Q: The target is the bacterial plasmid stabilization protein ParE, and these are the two chains to keep in view.
Target sequence: MAHIKLTRRANLDLVAIYDYSTEQWGEHVADEYINGLQNVLLLLQDNPKLLTYNPTISSRFQCFRHQKHWLICETIGDVIIVLTVLHTSMNLLENLKKYEPSLEQEAETLYKRLKN
Starting binder: MSEKAKKYLREMLAIAEFLLLTVPDESKLSIFAFIIILIKALLNMEDDKERENEILKELKKTIKEALKMFEDDPKVKKDLEKIFKLFEKVIGN
All structures and binding outcomes discussed here are computed, not measured in an experiment. The first step makes four substitutions in the starting binder, which is the first incumbent: Thr22 to Asp in the first helix, Glu26 to Trp and Ser27 to Leu in the loop after it, and Arg51 to Trp in the third helix. What happens?

A: The variant is a much poorer predicted binder, so the starting design remains the incumbent. There, the binder's Glu26 forms a salt bridge with target Arg8, Ser27 rests against target Leu114, and Arg51 forms salt bridges with target Glu27 and Asp31. Thr22 only grazes Arg8. The model finds no reliable placement for the variant, so its new contacts can't be read. One plausible factor is that tryptophan is uncharged and can't replace the salt bridges of Glu26 or Arg51, but the four changes can't be separated.

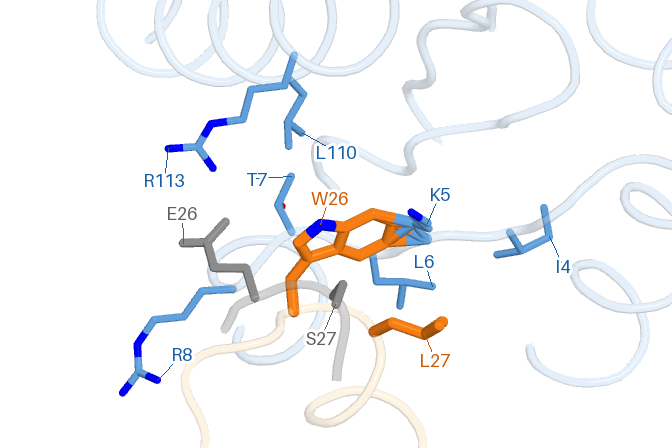
Glu26 to Trp and Ser27 to Leu near target Lys5, Arg8, Leu110 and Arg113, with the old side chains gray, the new ones orange and the target's residues blue. Here and below, any dashes link polar atoms that lie close in one sampled model; the description keeps to bonds found in a majority of the models.

Q: The next step returns to the starting design and alters its second helix, with Phe34 to Asn, Ile37 to Trp and Asn44 to Trp, plus Thr22 to Glu in the first helix. How does that fare?

A: It is predicted to be severely damaging, and the incumbent stays. Before the change, binder Ile37 lies against target Tyr18, Asn44 against target Thr22 and Glu27, and Phe34 only brushes target Gln38. The variant again has no dependable predicted placement. Two bulky tryptophans may be too large for the space at 37 and 44, though the group doesn't show which substitution matters most.

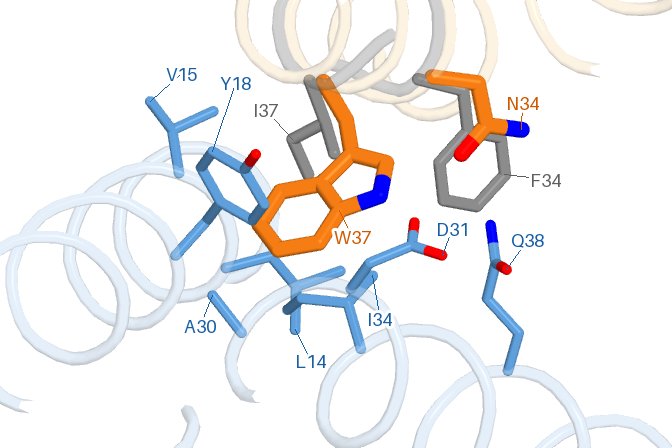
Ile37 to Trp and Phe34 to Asn, laid onto the earlier design's pose, near target Val15, Tyr18, Ile34 and Gln38.

Q: Now a single substitution in the first helix of the same incumbent: Leu21 to Lys. Does a charge matter there?

A: Hardly: it is predicted to be tolerated, with no clear change, and the incumbent is kept. Leu21 bonds to target Arg8 through its backbone and rests its side chain against target Leu12. Lys21 loses the Leu12 contact but keeps the backbone hydrogen bond. That surviving bond, which doesn't depend on the side chain's character, may be why the swap costs so little.

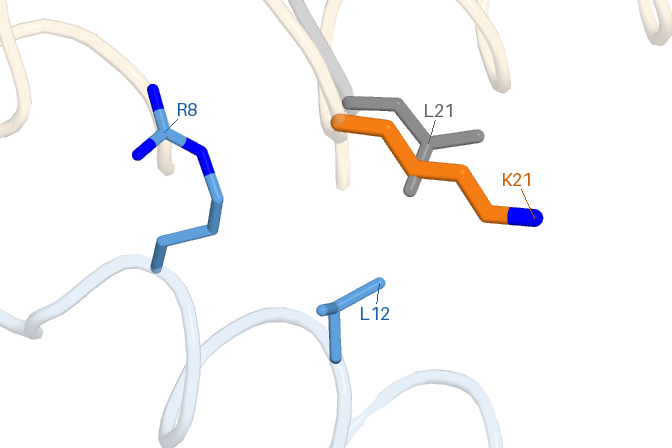
Leu21 to Lys near target Arg8 and Leu12.

Q: The next step puts four substitutions into that incumbent: Leu20 to Tyr and Leu21 to Ala in the first helix, Pro24 to Glu in the loop, and Arg51 to Asp in the third helix. What is the result?

A: The modelled interaction gets far weaker, and the incumbent is unchanged. Leu20 and Leu21 both bond to target Arg8 through their backbones and cover target Leu12, while Pro24 makes only slight contact with Arg8 and Arg113. Arg51 pairs with the acidic Glu27 and Asp31. No trustworthy arrangement is predicted for the variant. Asp51 would set a negative charge near those two acids, a likely source of repulsion, but the other three changes may contribute.

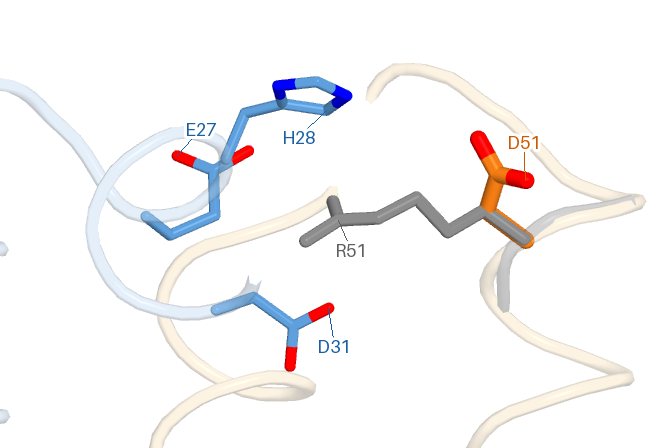
Arg51 to Asp, laid onto the earlier design's pose, near target Glu27, His28 and Asp31.

Q: Still from the starting design, the next step combines Ser30 to Thr, Phe34 to Met and Ala41 to Asn in the second helix with Met45 to Val in the loop beyond it. Better or worse?

A: Better: the group is predicted to be advantageous, and this variant becomes the incumbent. Ala41 barely meets target Tyr18 and Glu27, whereas Asn41 hydrogen-bonds to Tyr18 and Asp31. Val45 now rests against Glu27, and the unchanged Asn44 gains a hydrogen bond to Tyr18. Thr30 keeps the bond to target Asn11, and Met34 still only skims Gln38. Asparagine's polar side chain can form hydrogen bonds that alanine's can't, which probably helps, but the gain belongs to the group.

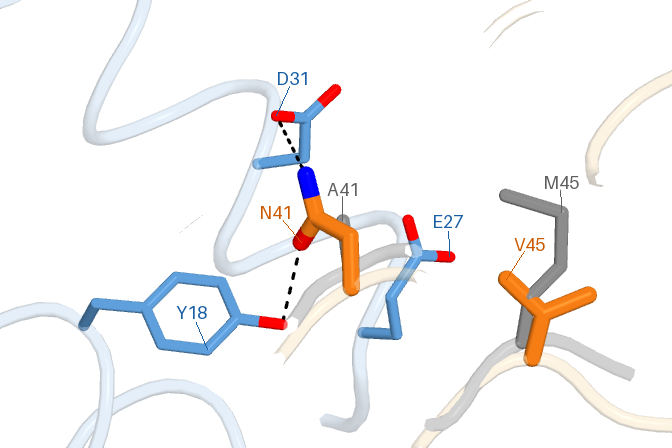
Ala41 to Asn and Met45 to Val near target Tyr18, Glu27 and Asp31.

Q: With those four carried forward, the next step substitutes Leu20 to Val in the first helix, and Asp25 to Ser, Glu26 to His and Ser27 to Glu in the loop. Does the new incumbent hold its place?

A: Yes, because the variant is a far poorer predicted binder. On paper its contacts look respectable: Val20 keeps both the backbone bond to Arg8 and the contact with Leu12, Ser25 bonds to Arg113, and Glu27 forms a salt bridge with Arg113. His26 replaces the salt bridge to Arg8 with a hydrogen bond and touches target Thr109. Losing that charge pairing may hurt, but the contacts alone don't explain so large a drop.

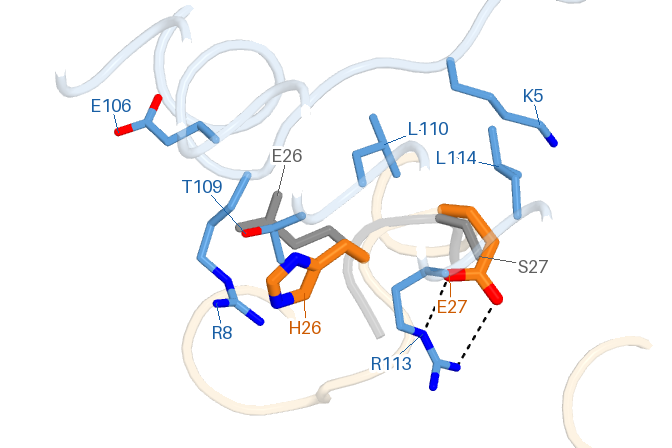
Glu26 to His and Ser27 to Glu near target Arg8, Thr109, Arg113 and Leu114.

Q: The next step tests position 26 in the loop by itself, with Glu26 to Lys. What does reversing its charge do?

A: It is predicted to destabilize the complex badly, so the incumbent remains. Glu26 had been paired with Arg8, and the lysine variant has no reliable predicted placement. Lysine and arginine are both positive, so repulsion in place of attraction is the likely reason. Here a single substitution accounts for the whole loss.

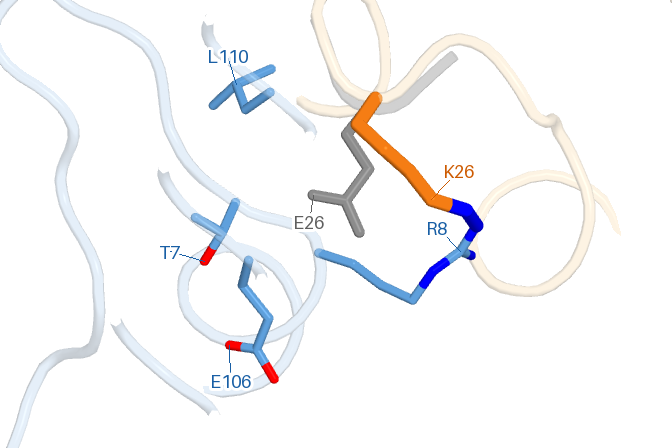
Glu26 to Lys near target Thr7, Arg8, Glu106 and Leu110.

Q: Next comes Thr30 to Ile in the second helix, again alone. Is the hydrogen bond at this position needed?

A: Apparently not, since the predicted binding is about level; the incumbent stays. Thr30 bonds to target Asn11. Ile30 loses that bond and only lightly touches Leu6, Asn11 and Leu14, while binder Glu26 gains a hydrogen bond to the backbone of Arg8. The new nonpolar contacts may offset the lost polar one.

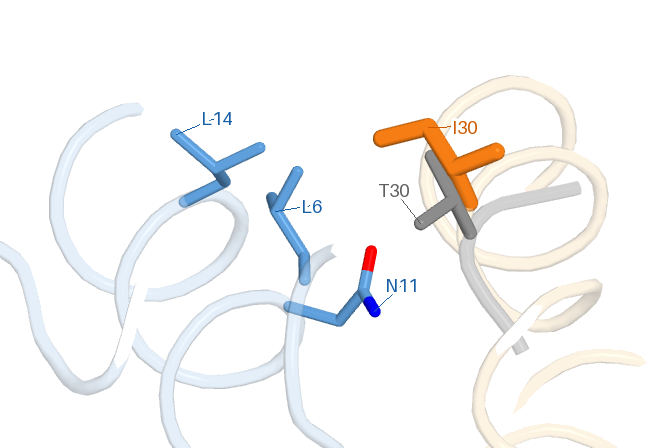
Thr30 to Ile near target Leu6, Asn11 and Leu14.

Q: The following step makes four substitutions in the incumbent: Pro24 to Glu and Ser27 to Trp in the loop, Ile37 to Met in the second helix, and Ile55 to Lys in the third. What now?

A: The modelled interaction gets weaker, and the incumbent survives. Glu24 keeps the backbone bond to Arg113, Trp27 covers more of the target, including Lys5 and Leu110, and Met37 still meets Val15 and Tyr18. Lys55 even gains a salt bridge with Asp31. However, Asn41 loses its bond to Asp31 and Asn44 its bond to Tyr18. Those lost polar contacts may outweigh the gains, though no single substitution can be blamed.

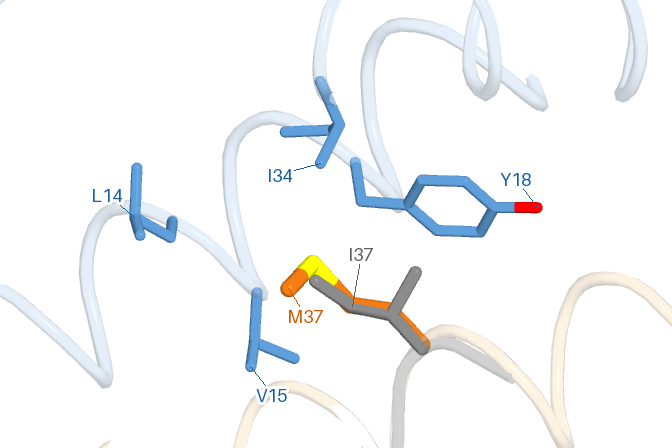
Ile37 to Met near target Leu14, Val15, Tyr18 and Ile34.

Q: Back in the first helix, the next step is Leu20 to Asn alone. Can a polar side chain serve there?

A: It is predicted to be strongly damaging, and the incumbent is retained. Asn20 keeps the backbone hydrogen bond to Arg8 but loses leucine's contact with target Leu12. Since the backbone bond survives, the likely problem is a polar side chain where a greasy one had met a greasy neighbor.

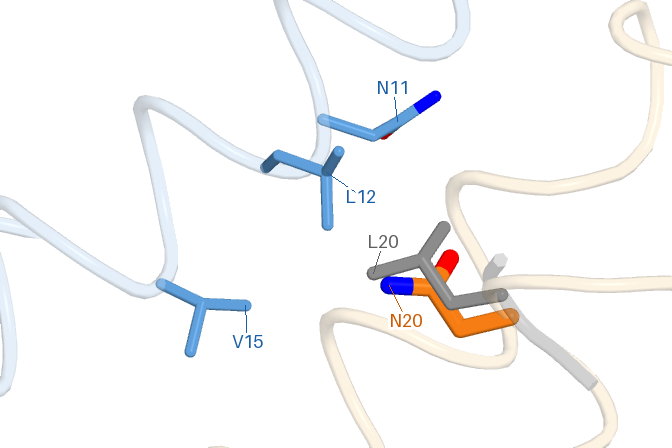
Leu20 to Asn near target Asn11, Leu12 and Val15.

Q: In the third helix, the next step changes Ile55 to Tyr and nothing else. How does an aromatic residue do?

A: It is predicted to stabilize the complex, and the Tyr55 variant is the new incumbent. Ile55 had barely met Glu27; Tyr55 hydrogen-bonds to it and rests against both Glu27 and Asp31. Binder Arg51 gives up its salt bridge with Asp31 but gains contact with His28. Tyrosine offers a broad ring plus a polar hydroxyl, a combination that probably suits this acidic patch.

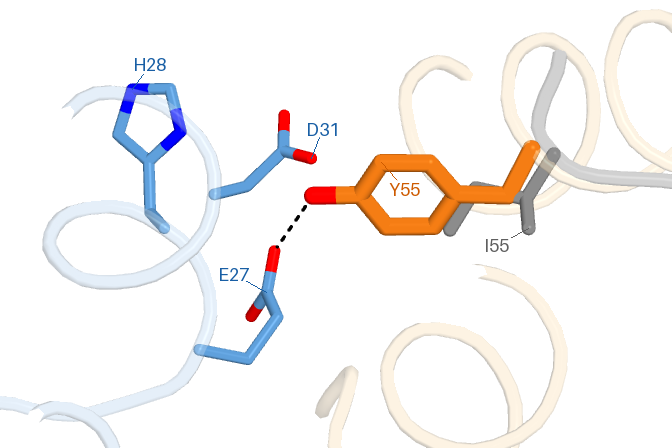
Ile55 to Tyr near target Glu27, His28 and Asp31.

Q: Keeping Tyr55, the next step adds Val23 to Ile in the first loop, Ile36 to Val and Asn41 to His in the second helix, and Glu46 to Arg in the loop after it. Does this build on the gain?

A: No, it is a poorer predicted binder, and the incumbent stands. Ile23 keeps its backbone bond to Arg8, Val36 still meets Val15, and His41 still bonds to Tyr18 and Asp31, adding one to Glu27. Arg46 has no steady contact. Elsewhere, Leu21 loses its backbone bond to Arg8 and Ile37 its contact with Ile34. These shifts are modest and give no clear cause.

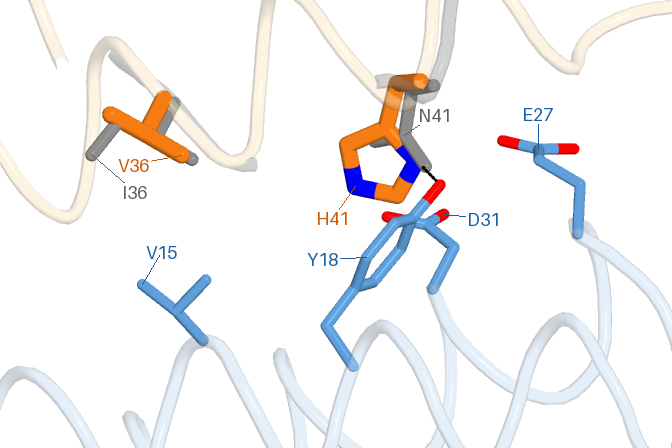
Asn41 to His and Ile36 to Val near target Val15, Tyr18, Glu27 and Asp31.

Q: The next step joins Ser27 to Asp in the loop, Met34 to Val and Asn44 to Asp in the second helix, and Tyr55 to Trp in the third. What does the model say?

A: A much weaker modelled interaction, leaving the incumbent in place. Asp27 gains a salt bridge with Arg113 but loses Ser27's backbone bond to Lys5. Asp44 loses the bond to Tyr18, and Trp55 keeps its contacts with Glu27 and Asp31 but not the hydrogen bond. Val34 changes little. Asp44 also brings a negative charge beside Glu27, which may repel, though the loss is shared among four changes.

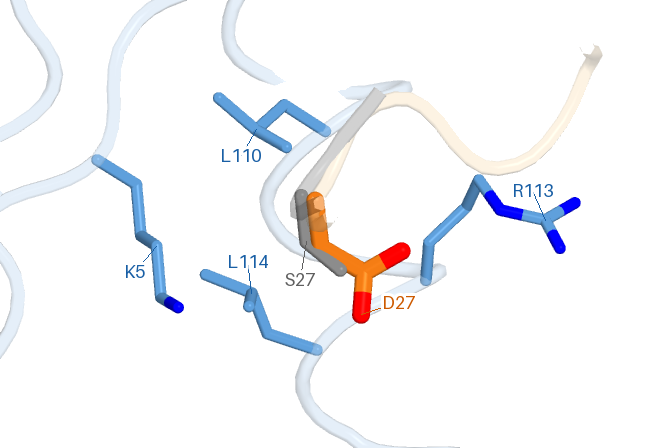
Ser27 to Asp near target Lys5, Leu110, Arg113 and Leu114.

Q: Now the incumbent receives Leu21 to Phe in the first helix, Glu26 to Asp in the loop, and Ile36 to Leu and Ile37 to Phe in the second helix. Is this gentler mix accepted?

A: It is predicted to be damaging, so nothing carries forward. Phe21 keeps leucine's contacts and Phe37 adds Leu14 to its own, but Leu36 nearly loses Val15. Asp26 pairs with Arg113 instead of Arg8. Aspartate is shorter than glutamate, which may explain the lost Arg8 pairing, but the share of each substitution is unknown.

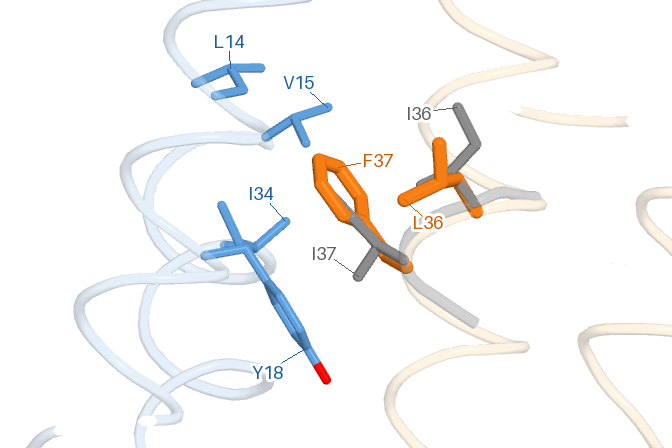
Ile37 to Phe and Ile36 to Leu near target Leu14, Val15, Tyr18 and Ile34.

Q: The next step returns position 30 in the second helix to its original residue, Thr30 to Ser. Does that matter?

A: No real difference is predicted, and the incumbent is kept. Serine and threonine both hydrogen-bond to Asn11. Their shared hydroxyl group probably makes them interchangeable here.

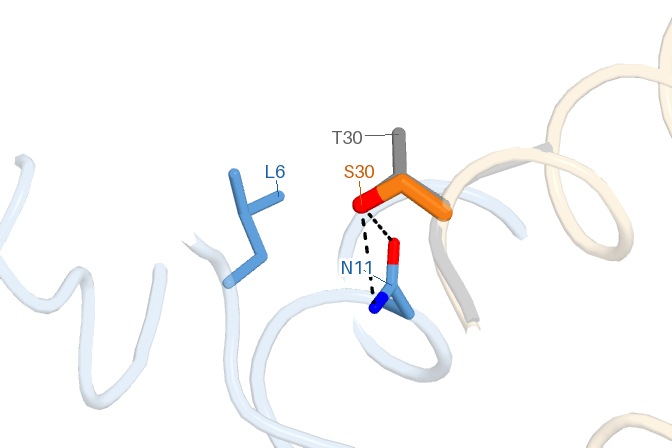
Thr30 to Ser near target Leu6 and Asn11.

Q: Next, the incumbent takes Val23 to Ala in the first loop, Asn41 to Ile and Asn44 to Val in the second helix, and Tyr55 to His in the third. What follows?

A: The complex is predicted to be destabilized, and the incumbent stays. Ala23 preserves the backbone bond to Arg8. Ile41 keeps only contact with Tyr18, Val44 only contact with Glu27, and His55 trades the bond to Glu27 for one to Asp31. Isoleucine and valine side chains can't hydrogen-bond, so the lost polar links to Tyr18 probably contribute, with His55 a possible partner in the loss.

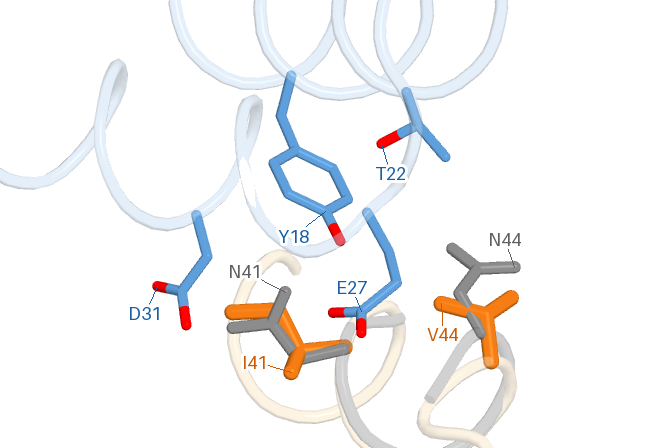
Asn41 to Ile and Asn44 to Val near target Tyr18, Thr22, Glu27 and Asp31.

Q: In the loop, the next step is Ser27 to Thr alone. Is there room for a slightly larger residue?

A: There seems to be: the substitution is predicted to be tolerated, without a clear gain, so the incumbent remains. Thr27 keeps the backbone bond to Lys5 and the contact with Leu114, and also touches Arg113. The two side chains are similar in size and polarity, which fits the even result.

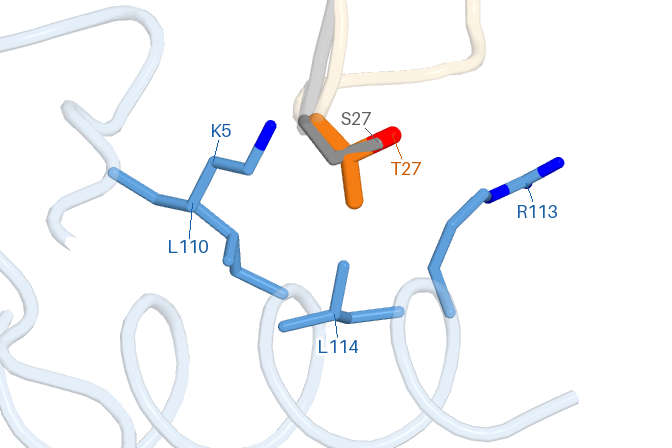
Ser27 to Thr near target Lys5, Leu110, Arg113 and Leu114.

Q: Then come Arg10 to Lys and Leu21 to Glu in the first helix, with Leu29 to Gly and Asn41 to Lys in the second. Where does this leave the design?

A: About where it was: the predicted binding is level, and the incumbent is not replaced. Position 10 has no steady target contact either way. Glu21 keeps the backbone bond to Arg8 but loses Leu12, and Gly29 gives up leucine's contact with Arg8. Lys41 loses the bonds to Tyr18 but gains a salt bridge with Asp31. That opposite-charge pairing may help offset the losses.

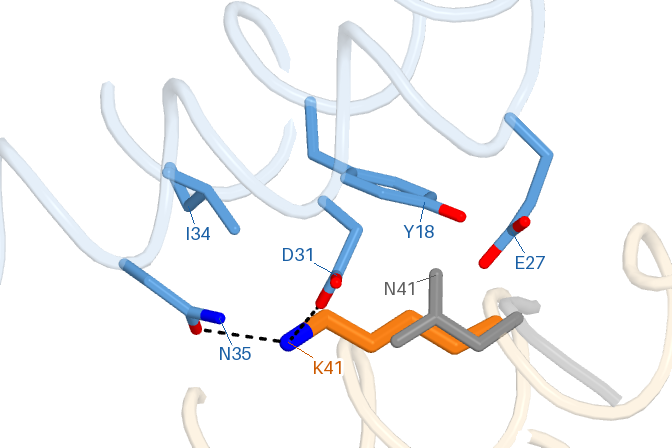
Asn41 to Lys near target Tyr18, Glu27, Asp31 and Asn35.

Q: Which design is best overall, and what sets it apart from the start?

A: The incumbent with Tyr55 is the best, and a far better predicted binder than the starting design. It carries Thr30, Met34, Asn41, Val45 and Tyr55.
Final binder: MSEKAKKYLREMLAIAEFLLLTVPDESKLTIFAMIIILIKNLLNVEDDKERENEYLKELKKTIKEALKMFEDDPKVKKDLEKIFKLFEKVIGN

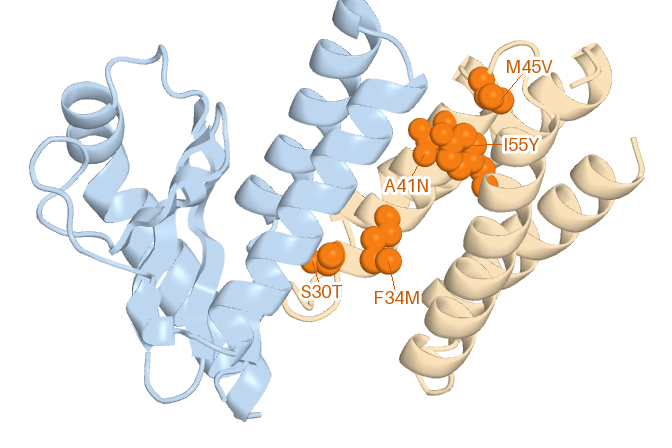
The whole final complex, with the target pale blue, the binder pale orange, and the side chains that differ from the start shown as orange spheres.

Q: What, then, does this target want from a binder?

A: The predictions favor a greasy residue at binder position 20, against target Leu12: leucine is best so far, and asparagine alone is strongly damaging. Position 26 favors glutamate to pair with Arg8. Lysine alone fails there, and tryptophan, histidine and aspartate all appear in losing groups. Position 27 accepts serine or threonine; larger or acidic replacements lose, but only in company.

Along the second helix, isoleucine at 36 and 37 meets Val15 and Tyr18, and every group that changes either one does worse. Asparagine at 41 and 44 suits the polar features around Tyr18, Glu27 and Asp31, though lysine at 41 is tolerated in one group. In the third helix, tyrosine at 55 has the clearest support, as the one single substitution that improves the prediction. Arg51 complements the acids nearby, and both groups that replace it fail.

Positions 21 and 30 are more forgiving: lysine is tolerated at 21, and serine, threonine and isoleucine perform alike at 30. What to avoid is positive charge facing Arg8 and a polar side chain against Leu12. More tentatively, the predictions also disfavor added negative charge near Glu27 and Asp31, and tryptophan at 37 or 44. New contacts alone are a poor guide, since several variants gain them and still rank lower.